Researcher: The target is a Knr4/Smi1-like domain-containing protein from Anaerotruncus sp. G3(2012): MDIKSLMACIDILNGNHEIFSDGEVLGRCYRKYPGAGAAEIERISQKNQIVFAEDLKRFWMESNGLTFQSFGGTRFFSVEEVSDCLSALEGLLVKGVYPIAIFDDDTILIDGNRLGSGQYLFFGDISCLELFYPLDCSFGFFLERMIQLAGCKYWEPVPDAYVKPVSFLQD

The starting design is an 85-residue minibinder: NKRRIERVERQIERLDRVMKKVIKTLSDDEKEEVMIVYNILKSELEMILEDLKQGRDKGISIVTFSLRMNVLKFLFKLKKKSKRN

A model of the two together, with the target as the first chain:
Amino acid sequence: MDIKSLMACIDILNGNHEIFSDGEVLGRCYRKYPGAGAAEIERISQKNQIVFAEDLKRFWMESNGLTFQSFGGTRFFSVEEVSDCLSALEGLLVKGVYPIAIFDDDTILIDGNRLGSGQYLFFGDISCLELFYPLDCSFGFFLERMIQLAGCKYWEPVPDAYVKPVSFLQD
Amino acid sequence: NKRRIERVERQIERLDRVMKKVIKTLSDDEKEEVMIVYNILKSELEMILEDLKQGRDKGISIVTFSLRMNVLKFLFKLKKKSKRN
């Protein structure tokens, strides 16, 4: 499903999507934001010397972030929040890598150096840049799946021992 | 909740380990400043750890991301101070 159609589906899901938590039925799971301008997205890309995934840029133009209101703090970042995180991580994060989302206690990183592979998303603890694990997907795939799951994580919380972590800590 | 607890415990261990190493290299004024931030961060991590152990985990993701970013930035600043001394 393309990004525009997917973001339109949220309007239908809001009000009809129920999540059962602690005996409560939550009827609204998502908050959208006004889209960002393409020029501002490009300015931030150039300022931070990173390459944004194409589906990510399309997402920001449709909605500059997305909050899963049933899970406090779980969200896709606005482009400005990505820029703020990169400033805070200056000198620590491997060049070309950037955070795009929080899902519970996991941070989602894109490795902008791997965009051609279509498998450039990783999850892990932002305070431990040495221990990130592959999600083996593109942004567009990940966004669609998390919307379908209403922000519930589908990946193993601790990968099996044979899954090798990737370090994004700058040497 | 076992994974969340393990992550917080690792953060506390890393914070304590780096502090023990770096504090020996700081001036008295630097020690005072650094100890204030360390005590705040450790206290917040310990509160989160206790909440997790007691099953009080609602809203934790908001607090833990900001706190984790602050812990990482603090550790980076300590490593820079250690190199310059």
């Amino acid at each position: 499903m393309d990004i525009k159609s997917l973001m339109a589906c949220i309007d239908i899901l809001n009000g009809n999507h129920e999540i059962f938590s602690d005996g409560e039925v939550l009827g609204r799971c998502y908050r959208k934001y006004p889209g960002a301008g393409a020029a501002e997205i490009e300015r931030i890309s150039q300022k931070n010397q990173i390459v944004f995934a194409e589906d990510l840029k399309r997402f920001w133009m449709e909605s500059n972030g997305l909050t899963f209101q049933s899970f406090g703090g779980t969200r896709f970042f606005s482009v400005e929040e990505v820029s703020d995180c990169l400033s805070a991580l200056e000198g620590l994060l491997v060049k070309g890598v950037y955070p795009i989302a929080i899902f519970d206690d996991d941070t989602i990183l894109i490795d902008g150096n791997r965009l051609g592979s279509g498998q450039y998303l990783f999850f892990g603890d932002i305070s431990c840049l040495e221990l990130f694990y592959p999600l083996d997907c593109s942004f567009g795939f990940f966004l669609e799946r998390m919307i379908q799951l209403a922000g519930c994580k589908y990946w193993e919380p601790v990968p099996d021992a044979y899954v090798k972590p990737v370090s994004f800590l700058q040497d | 909740n076992k994974r969340r607890i393990e992550r917080v415990e690792r953060q506390i261990e890393r914070l304590d380990r780096v502090m023990k190493k770096v504090i020996k290299t700081l001036s008295d004024d630097e020690k005072e400043e650094v100890m204030i931030v360390y005590n705040i961060l450790k206290s917040e991590l310990e509160m989160i750890l206790e909440d997790l152990k007691q099953g009080r985990d609602k809203g934790i993701s908001i607090v833990t991301f900001s706190l984790r970013m602050n812990v990482l930035k603090f550790l980076f600043k300590l490593k820079k101070k250690s190199k310059r001394n």

Where does it sit?

Modeller: Binder helix 1 faces the target's acidic D104, D105, D106 and D125. Helix 3 runs from the target's G72 loop across a hydrophobic patch that includes F77, L89, L92, I102 and I126. All structures and outcomes here are computed predictions, with no measurements behind them.

Researcher: Does R7H+R14N+R68E reduce affinity?

Modeller: Yes, predicted affinity decreases. Binder R7 originally forms salt bridges with target D105 and D106, R14 with target E130, and R68 with target D125. The mutant has no reliable pose, but removing three positive charges and adding a negative one plausibly suits this acidic surface poorly.

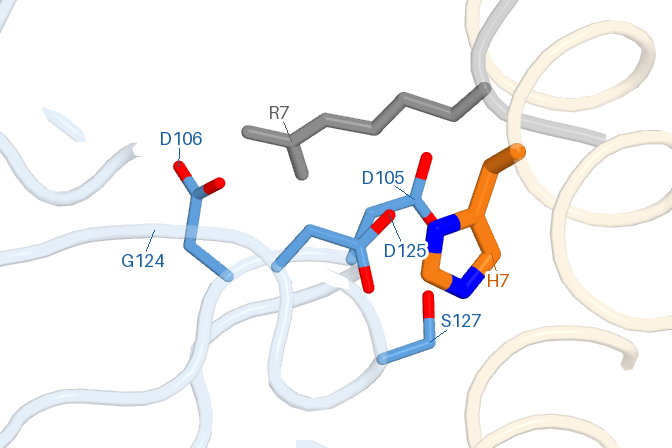
R7H near target D105, D106 and D125, with the old side chain gray, the new one orange and target residues blue. Here and below, any dashes link polar atoms that lie close in one sampled model; a bond that most other predictions lack is treated as absent in the text.

Researcher: Is R3Q+S61A+I62D harmful or helpful to the complex?

Modeller: Helpful in the prediction, and it becomes the running best. In helix 3, D62 trades isoleucine's packing against target G72 and G73 for a salt bridge with target R75, while A61 loses a hydrogen bond but rests against target G73 and D104. In helix 1, Q3 gives up arginine's salt bridges but avoids the like charge of target K153. Their separate contributions are unknown.

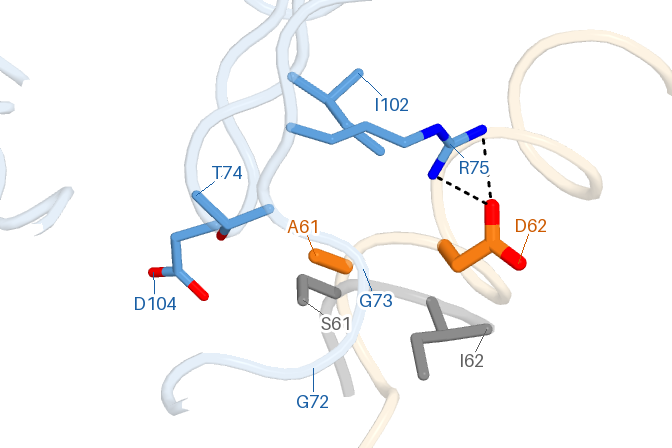
S61A and I62D beside target G72, G73, R75 and D104.

Researcher: Is binding enhanced by going back with A61S?

Modeller: No, predicted binding is essentially unaltered, so A61 stays. Serine keeps the packing against target G73 and D104 and adds a hydrogen bond to the latter's backbone. Either small side chain seems to fit.

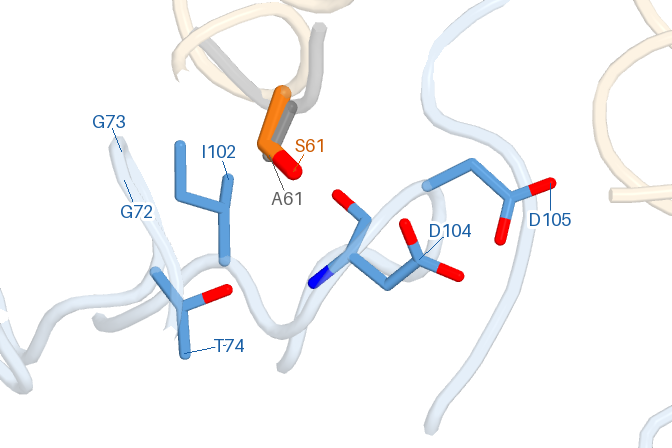
A61S beside target G73 and D104.

Researcher: How would you classify R4Y+D57G+R68P?

Modeller: As strongly affinity-reducing in the model. No dependable complex emerges. The replacements remove the arginines that pair with target D104 and D125, while the binder's loop residue D57 has no steady contact to lose. Proline may also distort helix 3.

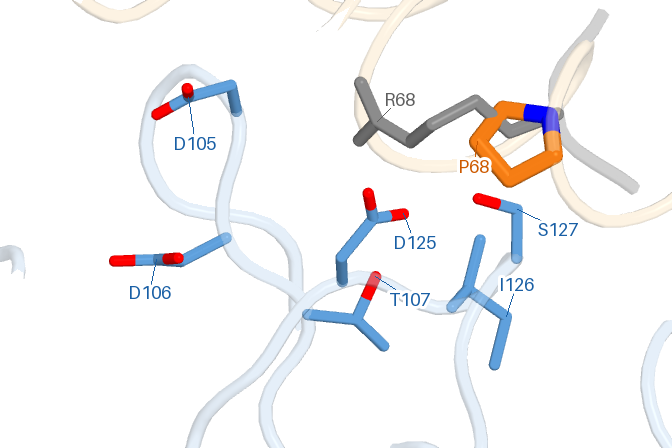
R68P laid onto the earlier design's pose, near target D105, D125 and S127.

Researcher: Is R4Y+F65I+L72Y worth synthesizing for tighter binding?

Modeller: No, it is expected to bind far worse. In the running best, helix 3 nests F65 among target F77, C85, I102, T107 and I126, and L72 against target L92, S127 and L129. The mutant's placement is uncertain, but isoleucine may underfill the first site and tyrosine crowd the second.

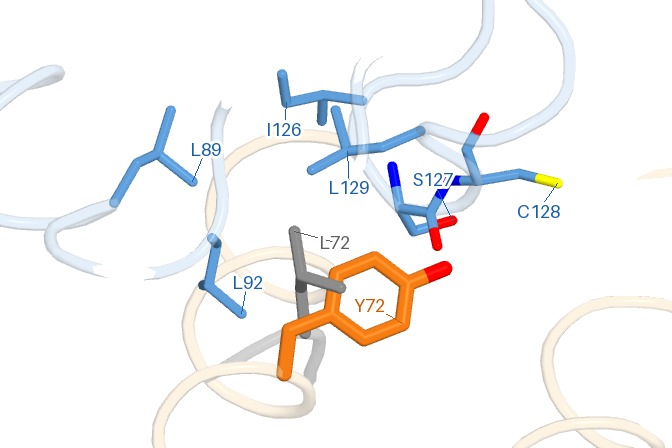
L72Y laid onto the earlier design's pose, near target L92, S127 and L129.

Researcher: Does Q11N+A61Y+F65S reduce binding?

Modeller: Yes, predicted binding falls sharply, leaving no trustworthy pose. Serine probably leaves the pocket for binder F65 largely empty, and tyrosine may be too bulky beside target G73. In helix 1, shortening Q11 could also break its hydrogen bond to target S127.

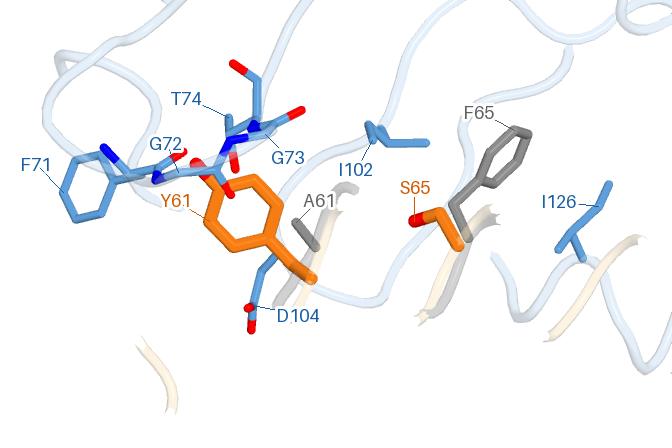
A61Y and F65S laid onto the earlier design's pose, near target G73, I102, D104 and I126.

Researcher: Does I60F+D62I+L72K lower affinity?

Modeller: Yes, computed affinity drops greatly, and the binder cannot be placed with confidence. Binder I60 only grazes target G72. Likelier costs are losing the salt bridge to target R75 and bringing a charged lysine against target L92 and L129.

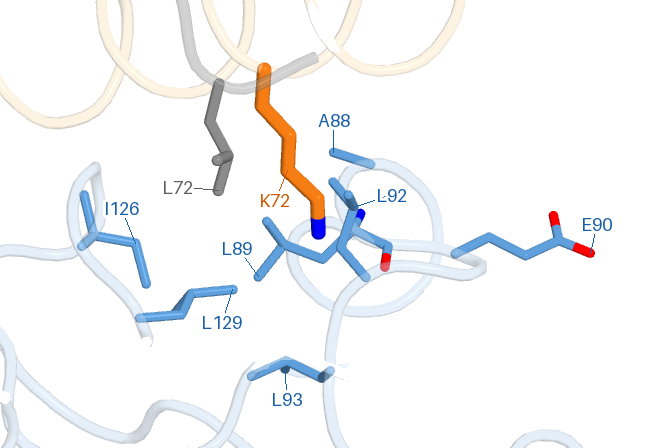
L72K laid onto the earlier design's pose, near target L89, L92 and L129.

Researcher: Is F65Y alone harmful or helpful?

Modeller: Very harmful, the prediction says. One added hydroxyl leaves the model without a convincing complex. I infer that the pocket around target F77, I102 and I126 has little room for it, or cannot repay the cost of burying a polar group.

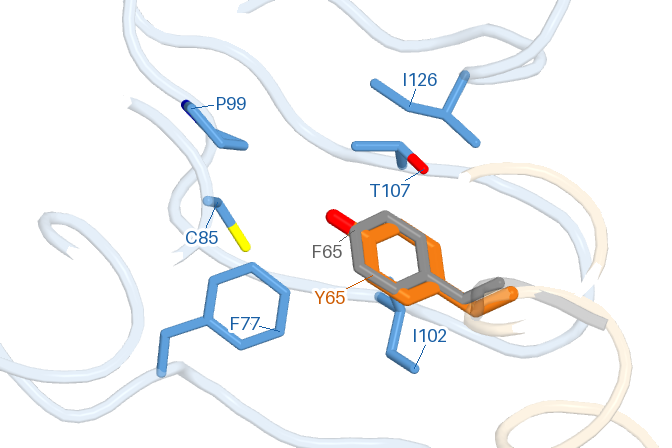
F65Y among target F77, C85, I102, T107 and I126.

Researcher: Is binding enhanced by R7N+K73F?

Modeller: No, modelled binding is greatly diminished. Asparagine is short and neutral, so it cannot reproduce binder R7's salt bridges to target D105 and D106. K73, in helix 3, only brushes target A88. That points toward the arginine, though the pose is unresolved and neither replacement is isolated.

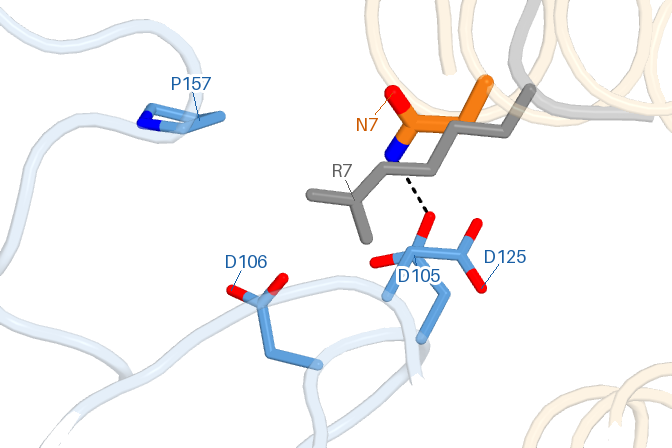
R7N near target D105, D106 and D125.

Researcher: How would you classify K73E alone?

Modeller: Affinity-reducing, by prediction, with no settled pose. The lysine's faint contact with target A88 does not explain this. Reversing a charge near an acidic target may be unfavorable.

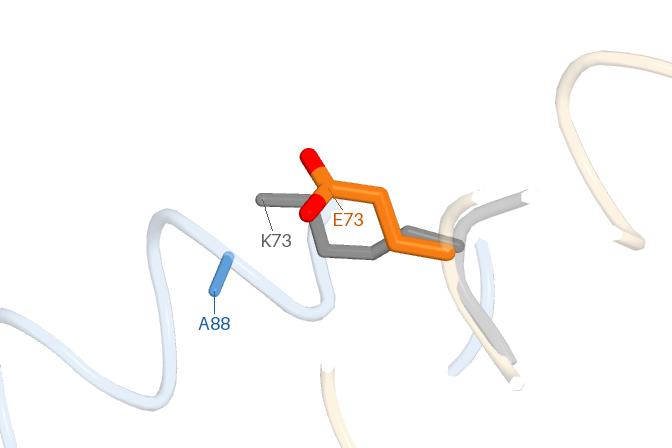
K73E beside target A88.

Researcher: Is A61Q+F65I+R68K worth making for tighter binding?

Modeller: No, it is predicted to bind far worse, with no clear placement. Glutamine may crowd the spot where binder A61 meets target G73 and D104, and isoleucine may fill the pocket for binder F65 poorly. Lysine keeps the charge facing target D125 but may miss arginine's hydrogen bond to the target D105 backbone.

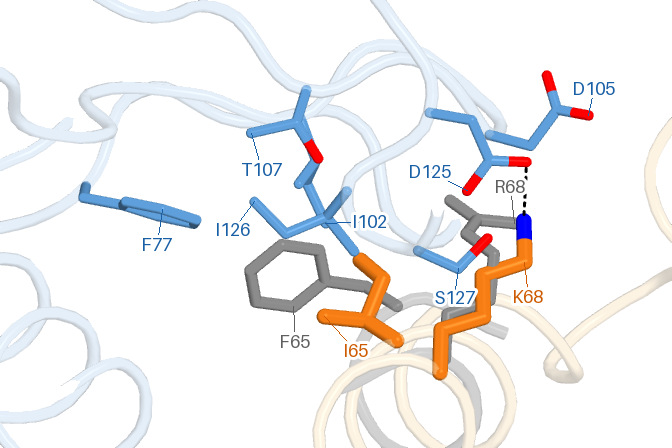
R68K and F65I near target F77, I102, D105, D125 and I126.

Researcher: Does Q11L reduce binding?

Modeller: No, it greatly increases predicted binding and becomes the running best. Leucine replaces glutamine's hydrogen bond to target S127 with packing on the same residue, and binder R7 gains packing against target D125. Leucine is cheaper to remove from water and favors helices, either of which could help.

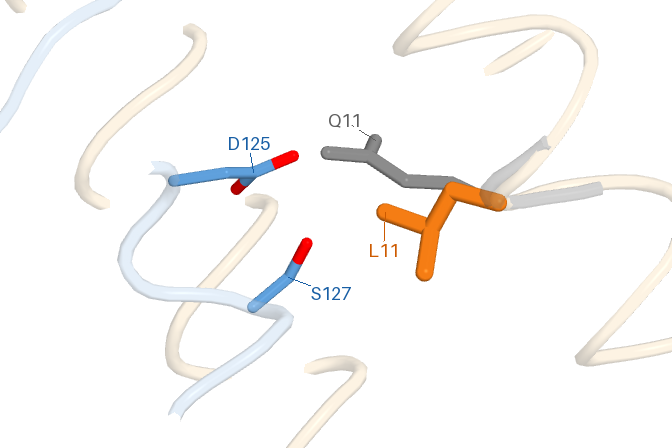
Q11L beside target D125 and S127.

Researcher: Does R4K+R7A+F65Y reduce affinity?

Modeller: Yes, severely in the model, which finds no reliable arrangement. Lysine keeps the charge that pairs with target D104, but alanine cannot bridge to target D105 and D106. F65Y is already very damaging alone and may be enough to explain the loss.

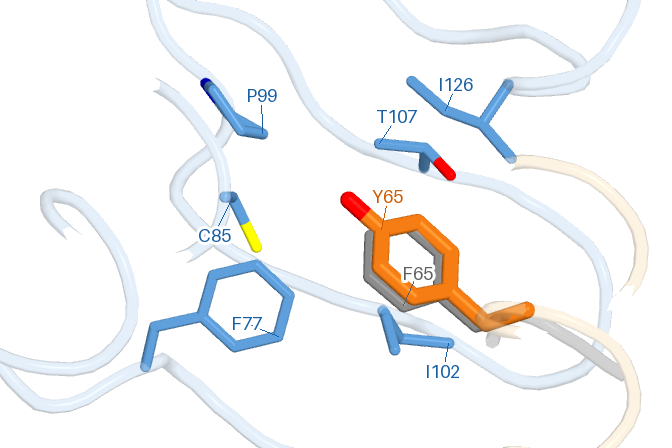
F65Y near target F77, C85, I102, T107 and I126.

Researcher: Is D62H+F65H+K73T harmful or helpful?

Modeller: Harmful in the prediction. Binder H62 touches target G73 but loses the bridge to target R75. Binder H65 keeps packing on target I102, T107 and I126 and hydrogen-bonds to T107, yet loses target F77 and C85. Binder T73 only skims target A88, where lysine packs in the running best. The new hydrogen bond apparently cannot offset these losses.

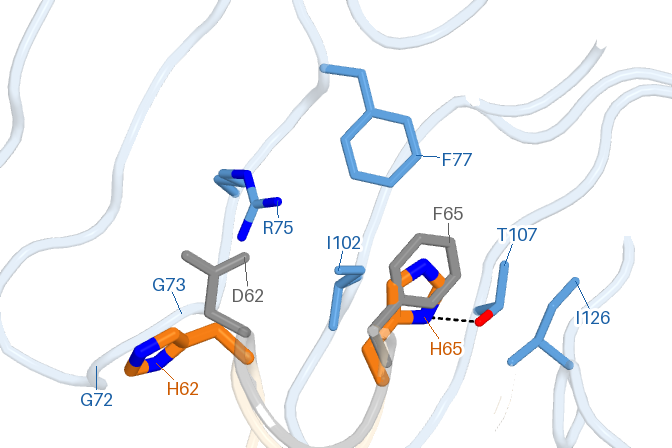
F65H and D62H near target G73, R75, F77 and T107.

Researcher: Is binding enhanced by D28P+I60M+K73Q?

Modeller: Yes, computed binding is enhanced, and all three enter the running best. Binder Q73 keeps the packing on target A88 and adds a hydrogen bond to its backbone, while binder F76 gains contact with target G91. Position 28 in helix 2 still makes no steady contact, and binder M60 only grazes target G72. Glutamine is thus a plausible contributor, though not an isolated one.

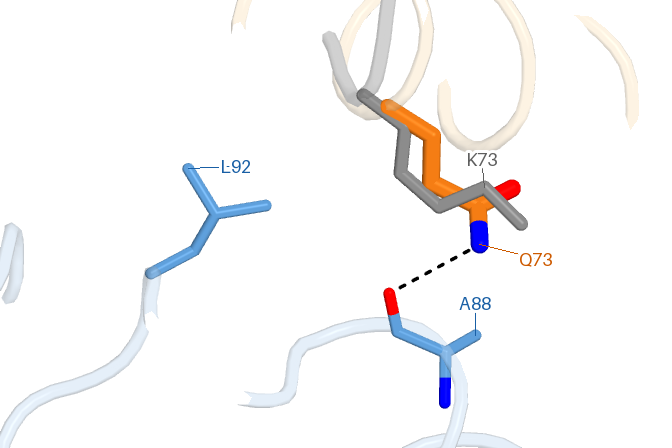
K73Q beside target A88 and L92.

Researcher: How would you classify R68Q?

Modeller: Roughly neutral in the model, so R68 stays. Glutamine keeps the hydrogen bond to the target D105 backbone and replaces the salt bridge to target D125 with a hydrogen bond. Binder T64 gains packing, while binder M69, Q73 and F76 lose some. Hydrogen bonding seems sufficient here without a positive charge.

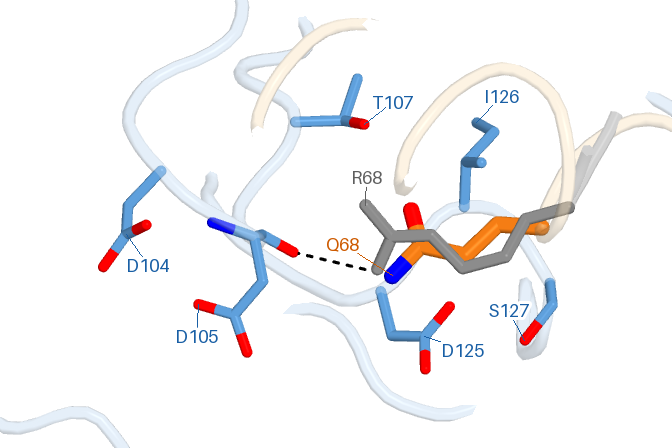
R68Q near target D105, D125, I126 and S127.

Researcher: Is R4Y+F76R worth synthesizing?

Modeller: Yes, likely: it is predicted to bind better, making it the running best. Binder Y4 loses a salt bridge but still packs against target D104 and D105. Binder R76 lies against target G91 and L92, as phenylalanine does. Helix 3 also gains contacts with target A88, E90 and I126. Arginine may suit the acidic surroundings, but the credit cannot be divided.

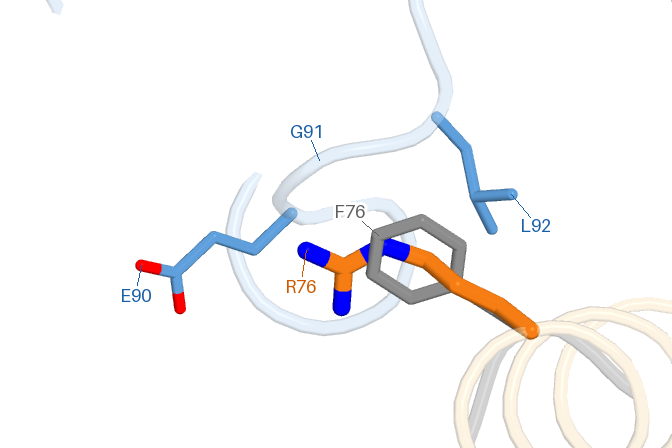
F76R beside target E90, G91 and L92.

Researcher: Does S66K+M69Q+L72V reduce binding?

Modeller: Yes, it is expected to bind far worse, and its pose is undetermined. Binder S66 has no steady contact, but binder M69 covers target A88, L89 and I126. Making it polar while shortening binder L72 probably weakens the hydrophobic face of helix 3.

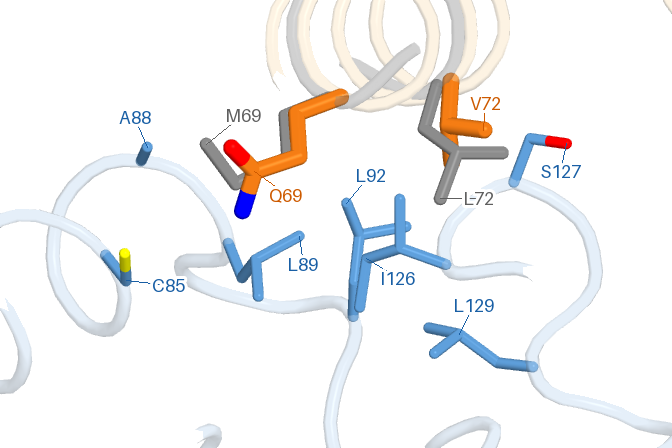
M69Q and L72V laid onto the earlier design's pose, near target L89, L92, I126 and L129.

Researcher: Which design is best overall?

Modeller: The one carrying R3Q+R4Y+Q11L+D28P+I60M+S61A+I62D+K73Q+F76R. It has a confidently modelled interface and is predicted to bind far better than the start: NKQYIERVERLIERLDRVMKKVIKTLSPDEKEEVMIVYNILKSELEMILEDLKQGRDKGMADVTFSLRMNVLQFLRKLKKKSKRN

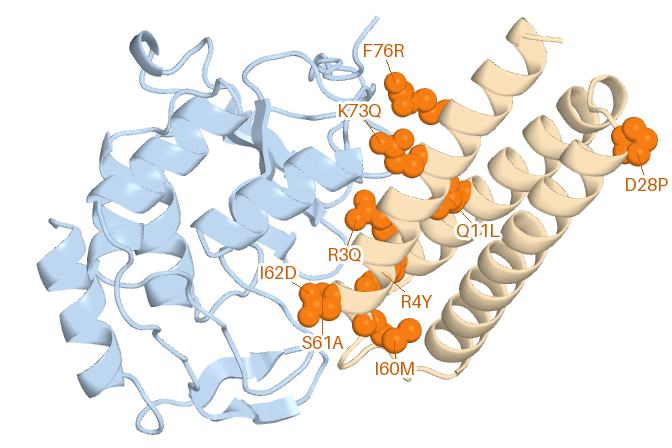
The final complex, with the target pale blue, the binder pale orange and side chains that differ from the start as orange spheres.

Researcher: What does this target want from a binder?

Modeller: The predictions favor a hydrophobic center on helix 3: phenylalanine at 65 in the target's F77, I102 and I126 pocket, with binder M69 and L72 covering the neighboring leucines. On helix 1, they favor leucine at 11 against target S127 and arginine at 7 against target D105 and D106. Single replacements support F65 and L11 most directly.

Around that center, they favor a small binder residue at 61, aspartate at 62 facing target R75, and arginine or glutamine at 68. Binder Y4, Q73 and R76 also fit, though, like D62, their gains come only in combinations. The predictions argue against tyrosine at 65 and glutamate at 73 and, less directly, against losing R7, bulk at 61, proline in helix 3, and polar or poorly sized side chains at 65, 69 and 72.